The binder, an antibody Fv, covers a helix, the loop after it and a neighbouring strand on the HMA domain-containing protein of Leisingera sp. ANG-M7. Every structure and binding outcome here is computed, not measured.

Target sequence: MSIVGWRPGVRTIDLINKVKDLKSCRLGVAKREVDLLLASGDFQIGFEIDADDWEEVVRELNSIGVDVEISEGN

Starting design: VH: EVQLVESGPALVKPTQTLTLTCSFSGFSVSDSRVSVSWIRQPPGKALEWLALIANVDGNDYITYSSSLKTRLTISKDTSKSQVVLTMTNMDPVDTATYYCARSYARGENGRVPMDLWGRGTLVTVSS VL: QPVLTQPPSASGTPGQRVTISCSGSSSNIGSNSVSWYQQVPGTAPKLLIYGNKNRLSGVPDRFSGSKSATSASLAISGLQSEDEADYYCAARDSSEDGAYVFGGGTKLTVL

Co-folded model of the target and the binder:
């Protein structure tokens, strides 16, 4: 699953915290990736997610104000 | 209607510091929808991206080419609607056309990369 | 040095379909979207495609982009003489703190 874009009004702090949780990374790493997503075109934030959780994660990310694409995994 | 114009010296000597200015026509550099990159192209050779400056949540976000980052500084001058690139320790291999280019936020798609380019300015580093 | 690999040249005749390849790595094309630029000799580059396949407004629909794994492709159908130009692919590289990287360029000749 990848965050591929954002919409006006995106909730940046919520996004940083969500990326931190999804990637199990440090807050500073999550902030850096979100800043890059917002600052530039053609950047994506990729992460792996359980098949059972993806619908809820997609709904949550969409409500934060970002666009996601689902890629085929295993 | 919207244009970017590069300005700076046509000729610099080795070891000098190059200062290039990108001026916006029709928009302010303080516009939160605008980010600016610098790109160069040596005569007859490929494009090389140098640096980006953007507005992210009211703050400047800056990133540089990893190979050149120790020589580059990018900043904005909001009072003049300009972006400035400084490159230290110029060498004849740095002879190139230097471009500034805009990325612009377009509604629901986030930013589109470098959708508007200046004409470029040739900088020659003498021997 | 260019990070993304393109063939140095390509050619076709009017009306033909031509493809230009772009080969990268997992940290650039594999992780991020690809853009394509056209540069007519003596002019500044012009964005054609972003987000792997999205045409910028005003770009003819005979230009199309695609991506698979760590490679990308620009296809030009219905080739016209005005398509003769240099073409560059580009992508962000996540291993280089999101630095933007270009391919070496492909000179397209229309015969």

Numbering runs sequentially along each chain. Binder residues carry VH or VL, and all others are the target's. Initially, CDR-H2 lies on the helix from Arg32 to Ala39, CDR-H3 reaches from Trp6 to Asp42, and VL holds the loop from Gly41 to Gln44. Each variant is compared with the parent sequence, the best design so far.

The VH Y61R, VH G110R and VL Y50R variant is predicted to bind far more weakly than the parent sequence. VH Tyr61 ordinarily hydrogen-bonds to Arg32, and VH Gly110 pairs with the Trp6 backbone. No reliable pose emerges, so repulsion from Arg32 is only one possible cause.

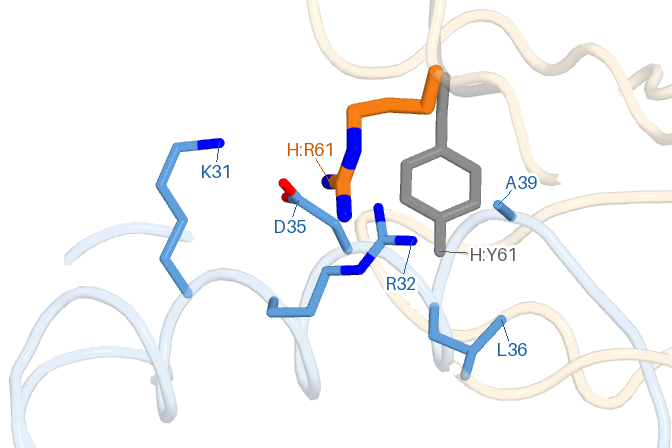
VH Y61R overlaid on the parent pose near Arg32 and Asp35, with the old side chain gray, the new orange and target residues blue. Throughout, dashed lines are the polar contacts of just the one model drawn; the description keeps to bonds found in a majority of the models.

Upon VH P113I, the complex is expected to form much less readily. The proline rests against Gly41 and Asp42, and the variant cannot be placed with confidence. A branched side chain may fit this spot poorly.

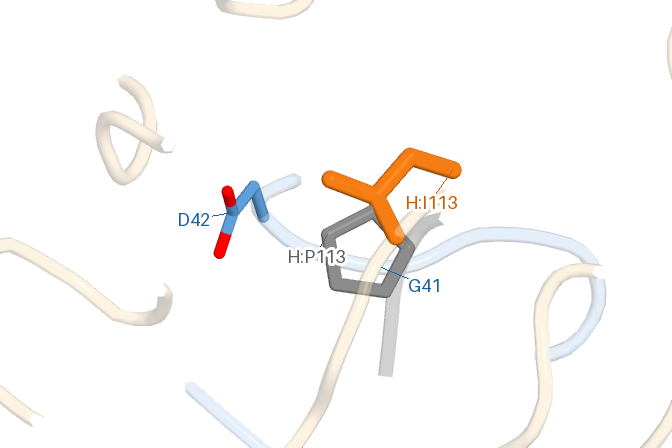
VH P113I overlaid on the parent pose beside Gly41 and Asp42.

Variant VH P113G is modelled as a compromised binder. Glycine gives up the proline's contacts, and CDR-H3 loses hydrogen bonds to the backbones of Trp6, Leu38 and Ala39, suggesting that proline supports the loop's shape in this sequence.

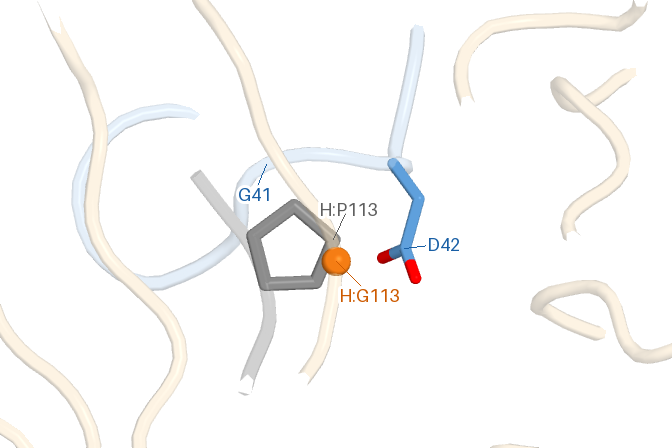
VH P113G beside Gly41 and Asp42.

With VH E108D, VL S35N and VL S94T, computed binding comes out weaker. VL Asn35 hydrogen-bonds to Asp42 and VL Thr94 meets Phe43, but the shorter VH Asp108 leaves Arg7. The binder's backbone also loses bonds to Trp6 and Asp42, which may outweigh the gains.

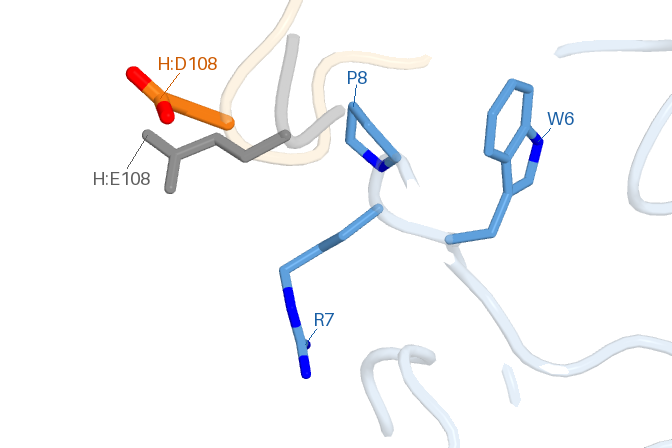
VH E108D near Trp6, Arg7 and Pro8.

There is reason to expect that VH R106G, VH V112A and VL Y100L together strengthen binding. None of the replaced residues holds the target steadily, and VL Leu100 only grazes Asp42. The benefit may be indirect: VL Arg92 gains a salt bridge to Asp42, although CDR-H2 loses some contacts. All three mutations are carried forward.

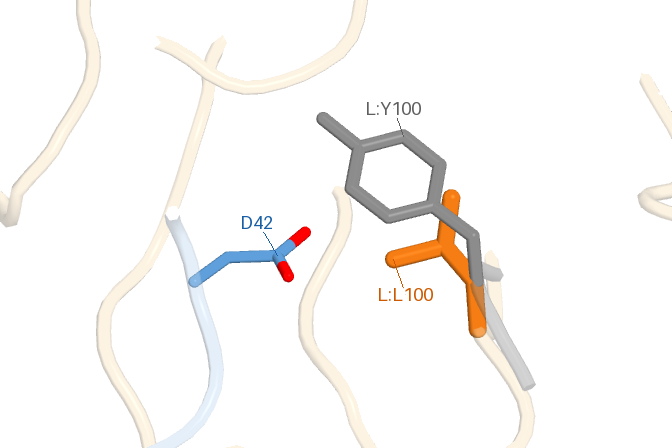
VL Y100L beside Asp42.

With VH A105P and VL G98A installed, the Fv is predicted to be an inferior binder. VH Pro105 keeps the alanine's contact with Trp6, and VL Ala98 presses against Leu36 and Phe43, which glycine only brushes. These contacts do not explain the decline.

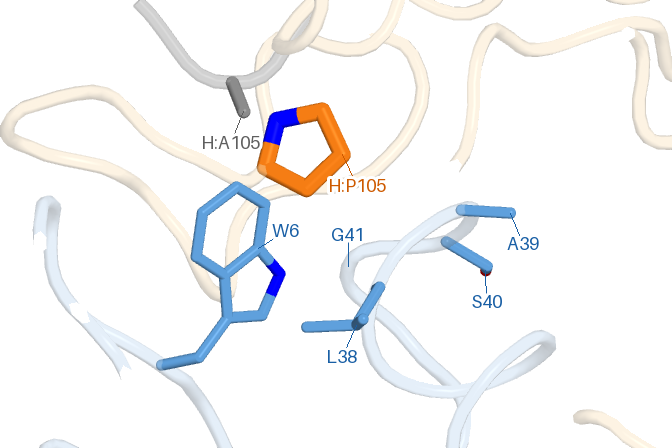
VH A105P near Trp6, Ala39 and Gly41.

The VH R111Y variant is a weaker predicted binder than the parent sequence. Arginine lies against Trp6 and bonds to its backbone, whereas tyrosine settles on Ser40, Gly41 and Asp42. VH Ala105 also leaves Trp6, so releasing the strand is the likely cost.

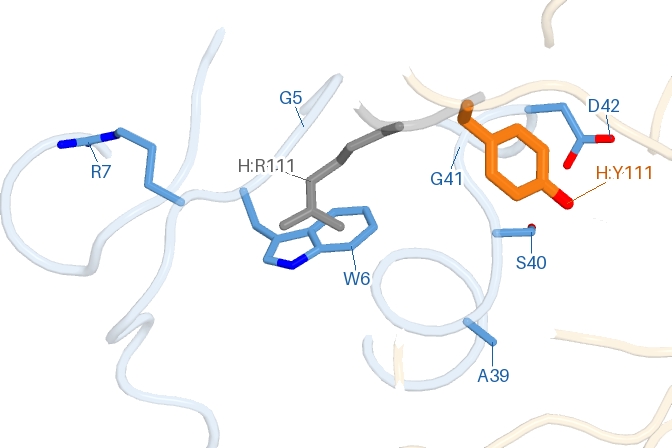
VH R111Y with Trp6, Ser40, Gly41 and Asp42.

Upon VH Y61W, VL G30L and VL L100V, the modelled complex forms far less readily. Of the replaced residues, only VH Tyr61 has substantial contacts, with Arg32, Asp35 and Leu36. Tryptophan may be too bulky there, but without a dependable pose the cause stays open.

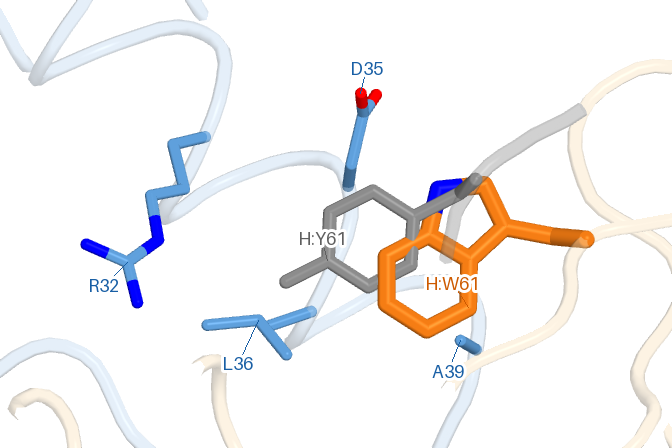
VH Y61W near Arg32, Asp35 and Leu36.

The variant with VH Y61E, VH R111T and VL G98Y behaves in prediction as a severely compromised binder. Its placement is uncertain. It removes the ring on the helix and the arginine on Trp6 while adding bulk near Leu36 and Phe43, and any of these could hurt.

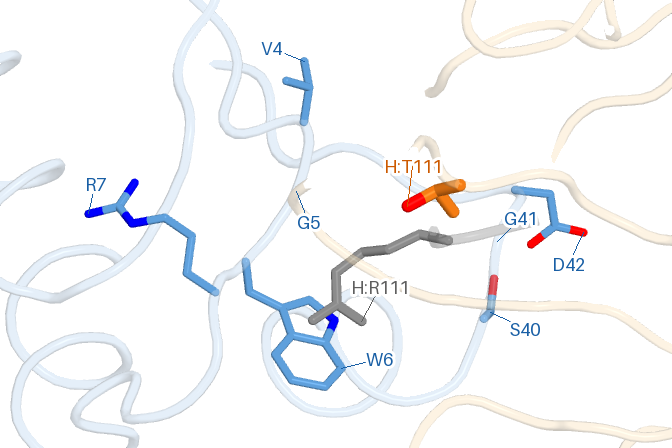
VH R111T near Gly5, Trp6 and Arg7.

With VL R92Y, predicted binding comes out much weaker. Arginine lies along Asp42 and Phe43 and pairs with the aspartate's charge. No trustworthy pose results, but tyrosine cannot make that salt bridge, which plausibly accounts for the loss.

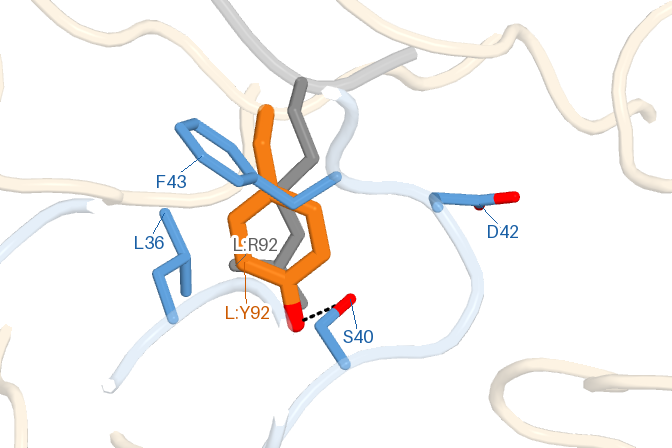
VL R92Y beside Asp42 and Phe43.

VH S35H, VH D57H and VH A105G together are expected to weaken binding greatly. VH His57 bonds to Thr12, which the aspartate scarcely reaches. However, VH His35 loses the serine's hydrogen bond to the Ala39 backbone, and VH Gly105 trades packing against Trp6 for a backbone bond. The new bonds apparently fail to compensate.

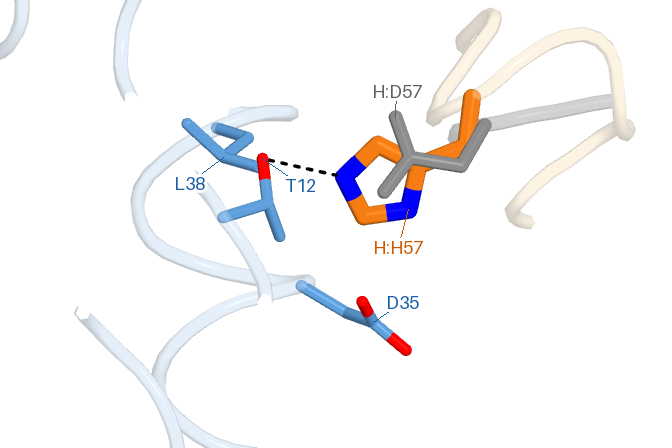
VH D57H near Thr12, Asp35 and Leu38.

With VH P113Y installed, the Fv is modelled as an inferior binder. Tyrosine touches Asp42 as proline does, and contacts with Leu38 and Val4 appear elsewhere, so the contacts offer no clear explanation.

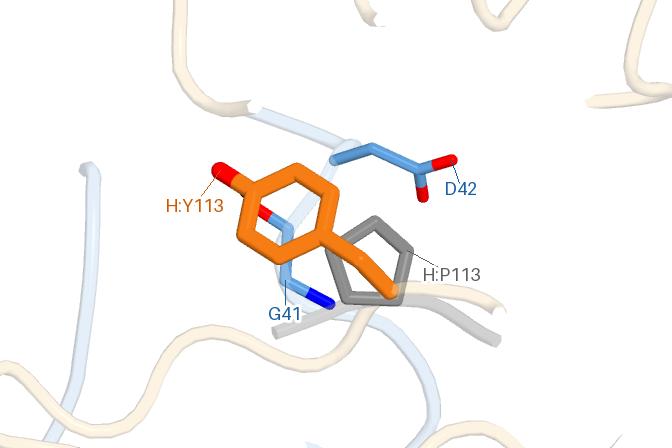
VH P113Y beside Gly41 and Asp42.

The VH L52Y and VL R92Y variant is computed to be a far weaker binder than the parent sequence. VH Leu52 only skims Ala39, and the variant has no convincing pose. Removing the arginine that pairs with Asp42 probably suffices, given the result of VL R92Y alone.

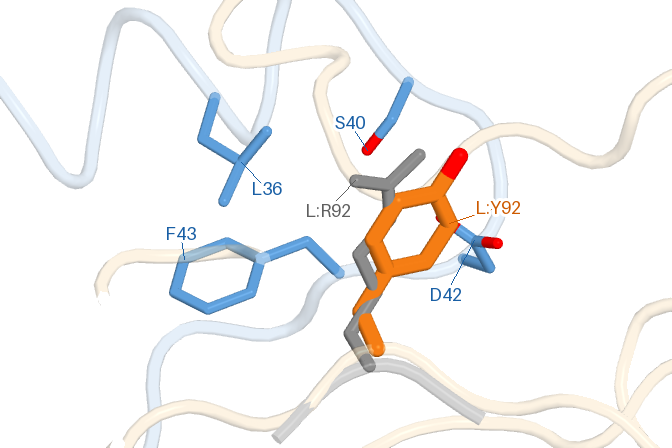
VL R92Y overlaid on the parent pose near Asp42 and Phe43.

Upon VH A105P alone, the complex is predicted to form more readily. Proline keeps the Trp6 contact and adds Ala39 and Gly41, while VH Arg33 engages Trp6, Thr12 and Leu38. The ring seems to fill the space between strand and helix end. The mutation is kept, and the comparison implicates VL G98A in the earlier pair's decline.

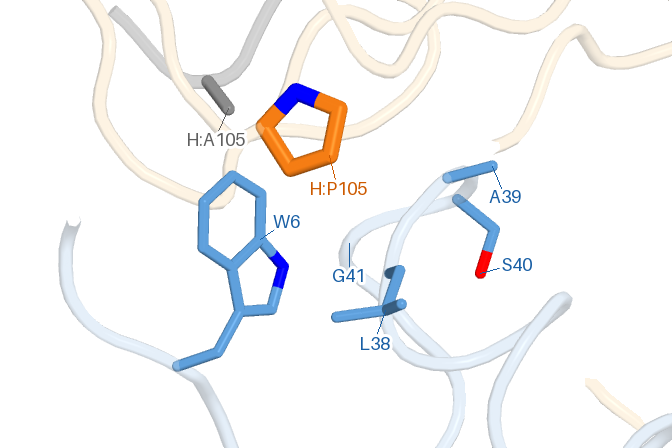
VH A105P among Trp6, Ala39 and Gly41.

The variant with VH E108D and VH P113G behaves as an improved binder in the models. Neither new residue holds the target, and the proline's Asp42 contact disappears. Instead, VH Asn109 and VH Gly110 gain backbone-to-backbone bonds with Trp6, as VH Ala112 does with Gly41. Both mutations appear in earlier losing variants, so the benefit probably depends on their pairing or on the altered CDR-H3 around them. Both join the parent sequence.

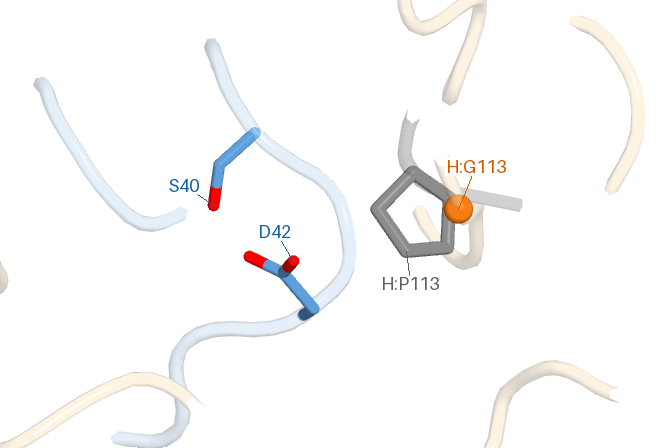
VH P113G near Ser40 and Asp42.

With VH Y61N, computed binding comes out weaker. Asparagine hydrogen-bonds to Arg32 and touches Ala39, but gives up the tyrosine's spread across Arg32, Asp35 and Leu36. Broad coverage of the helix seems worth more than the added bond.

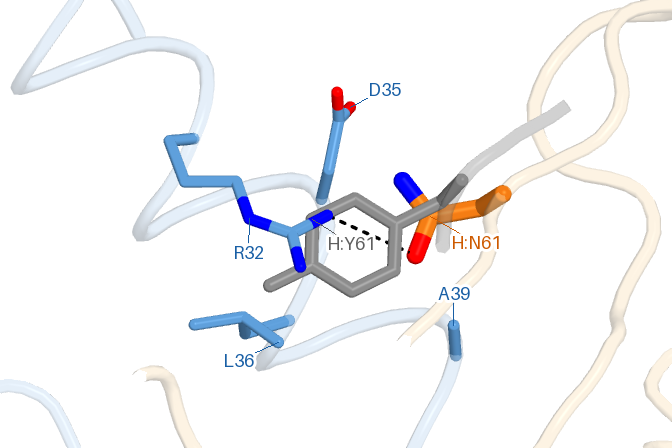
VH Y61N with Arg32, Asp35, Leu36 and Ala39.

There is reason to expect that VH S35R, VH P105V and VL S33G make binding much weaker. VH Arg35 adds a bond to the Leu38 backbone, but VH Val105 retains only Trp6, and VL Gly33 lacks the serine's side-chain bond to the Asp42 backbone. The salt bridge from VH Arg111 to Asp67 also goes. The damage may be shared.

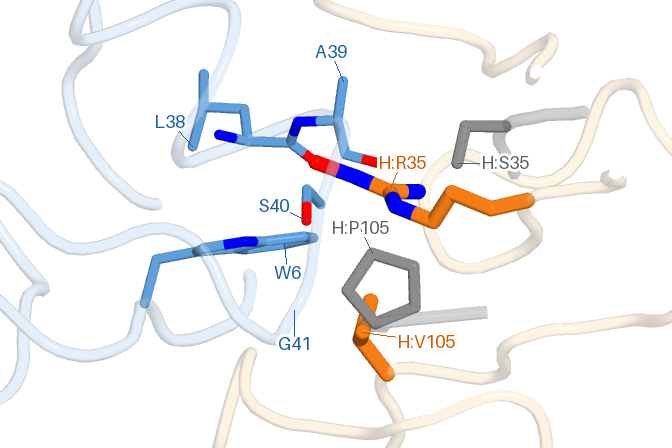
VH P105V and VH S35R near Trp6, Leu38 and Ala39.

With VH L52N, VH P105S and VH N109D installed, the Fv is predicted to be a greatly inferior binder. VH position 52 has no lasting contact either way. VH Ser105 merely brushes the proline's site, VH Asp109 loses the Trp6 backbone bond, and the binder shifts, perhaps because CDR-H3 is less well anchored.

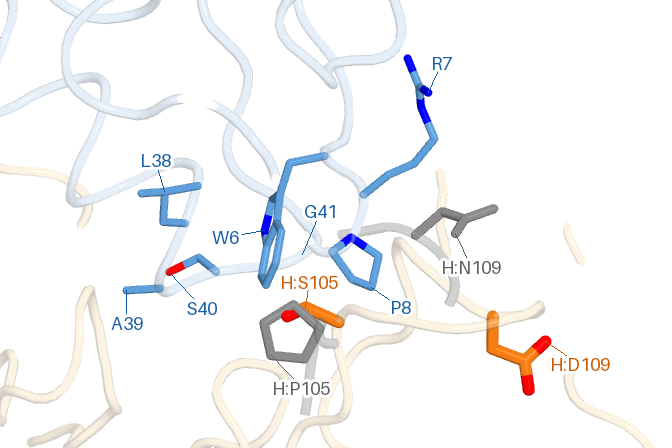
VH P105S and VH N109D near Trp6, Arg7 and Gly41.

The best design overall carries VH A105P, R106G, E108D, V112A and P113G with VL Y100L. It has a confidently modelled interface and is predicted to bind far better than the start.

Final design: VH: EVQLVESGPALVKPTQTLTLTCSFSGFSVSDSRVSVSWIRQPPGKALEWLALIANVDGNDYITYSSSLKTRLTISKDTSKSQVVLTMTNMDPVDTATYYCARSYPGGDNGRAGMDLWGRGTLVTVSS VL: QPVLTQPPSASGTPGQRVTISCSGSSSNIGSNSVSWYQQVPGTAPKLLIYGNKNRLSGVPDRFSGSKSATSASLAISGLQSEDEADYYCAARDSSEDGALVFGGGTKLTVL

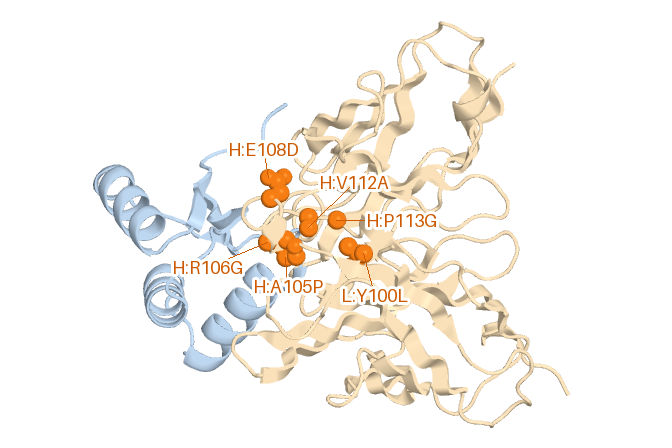
The whole final complex, with the target pale blue, the binder pale orange and side chains that differ from the start as orange spheres.

The predictions favor a binder that holds helix, loop and strand together. On the helix, they favor tyrosine at VH 61, accompanied by VH Ser35 bonding to the Ala39 backbone and VL Asp97 pairing with Arg32. On the loop, they favor arginine at VL 92 for Asp42 and Phe43, with small polar residues at VL 32 and 33 bonding to the target's backbone. Against Trp6, they favor proline at VH 105 and a CDR-H3 whose own backbone can reach Trp6 and Gly41.

They disfavor replacing VH Tyr61 or VL Arg92, placing tyrosine at VH 111, adding bulk at VH 113 and probably enlarging VL Gly98. Glycine at VH 113 is favored only alongside other mutations, so CDR-H3 is best judged as a whole loop.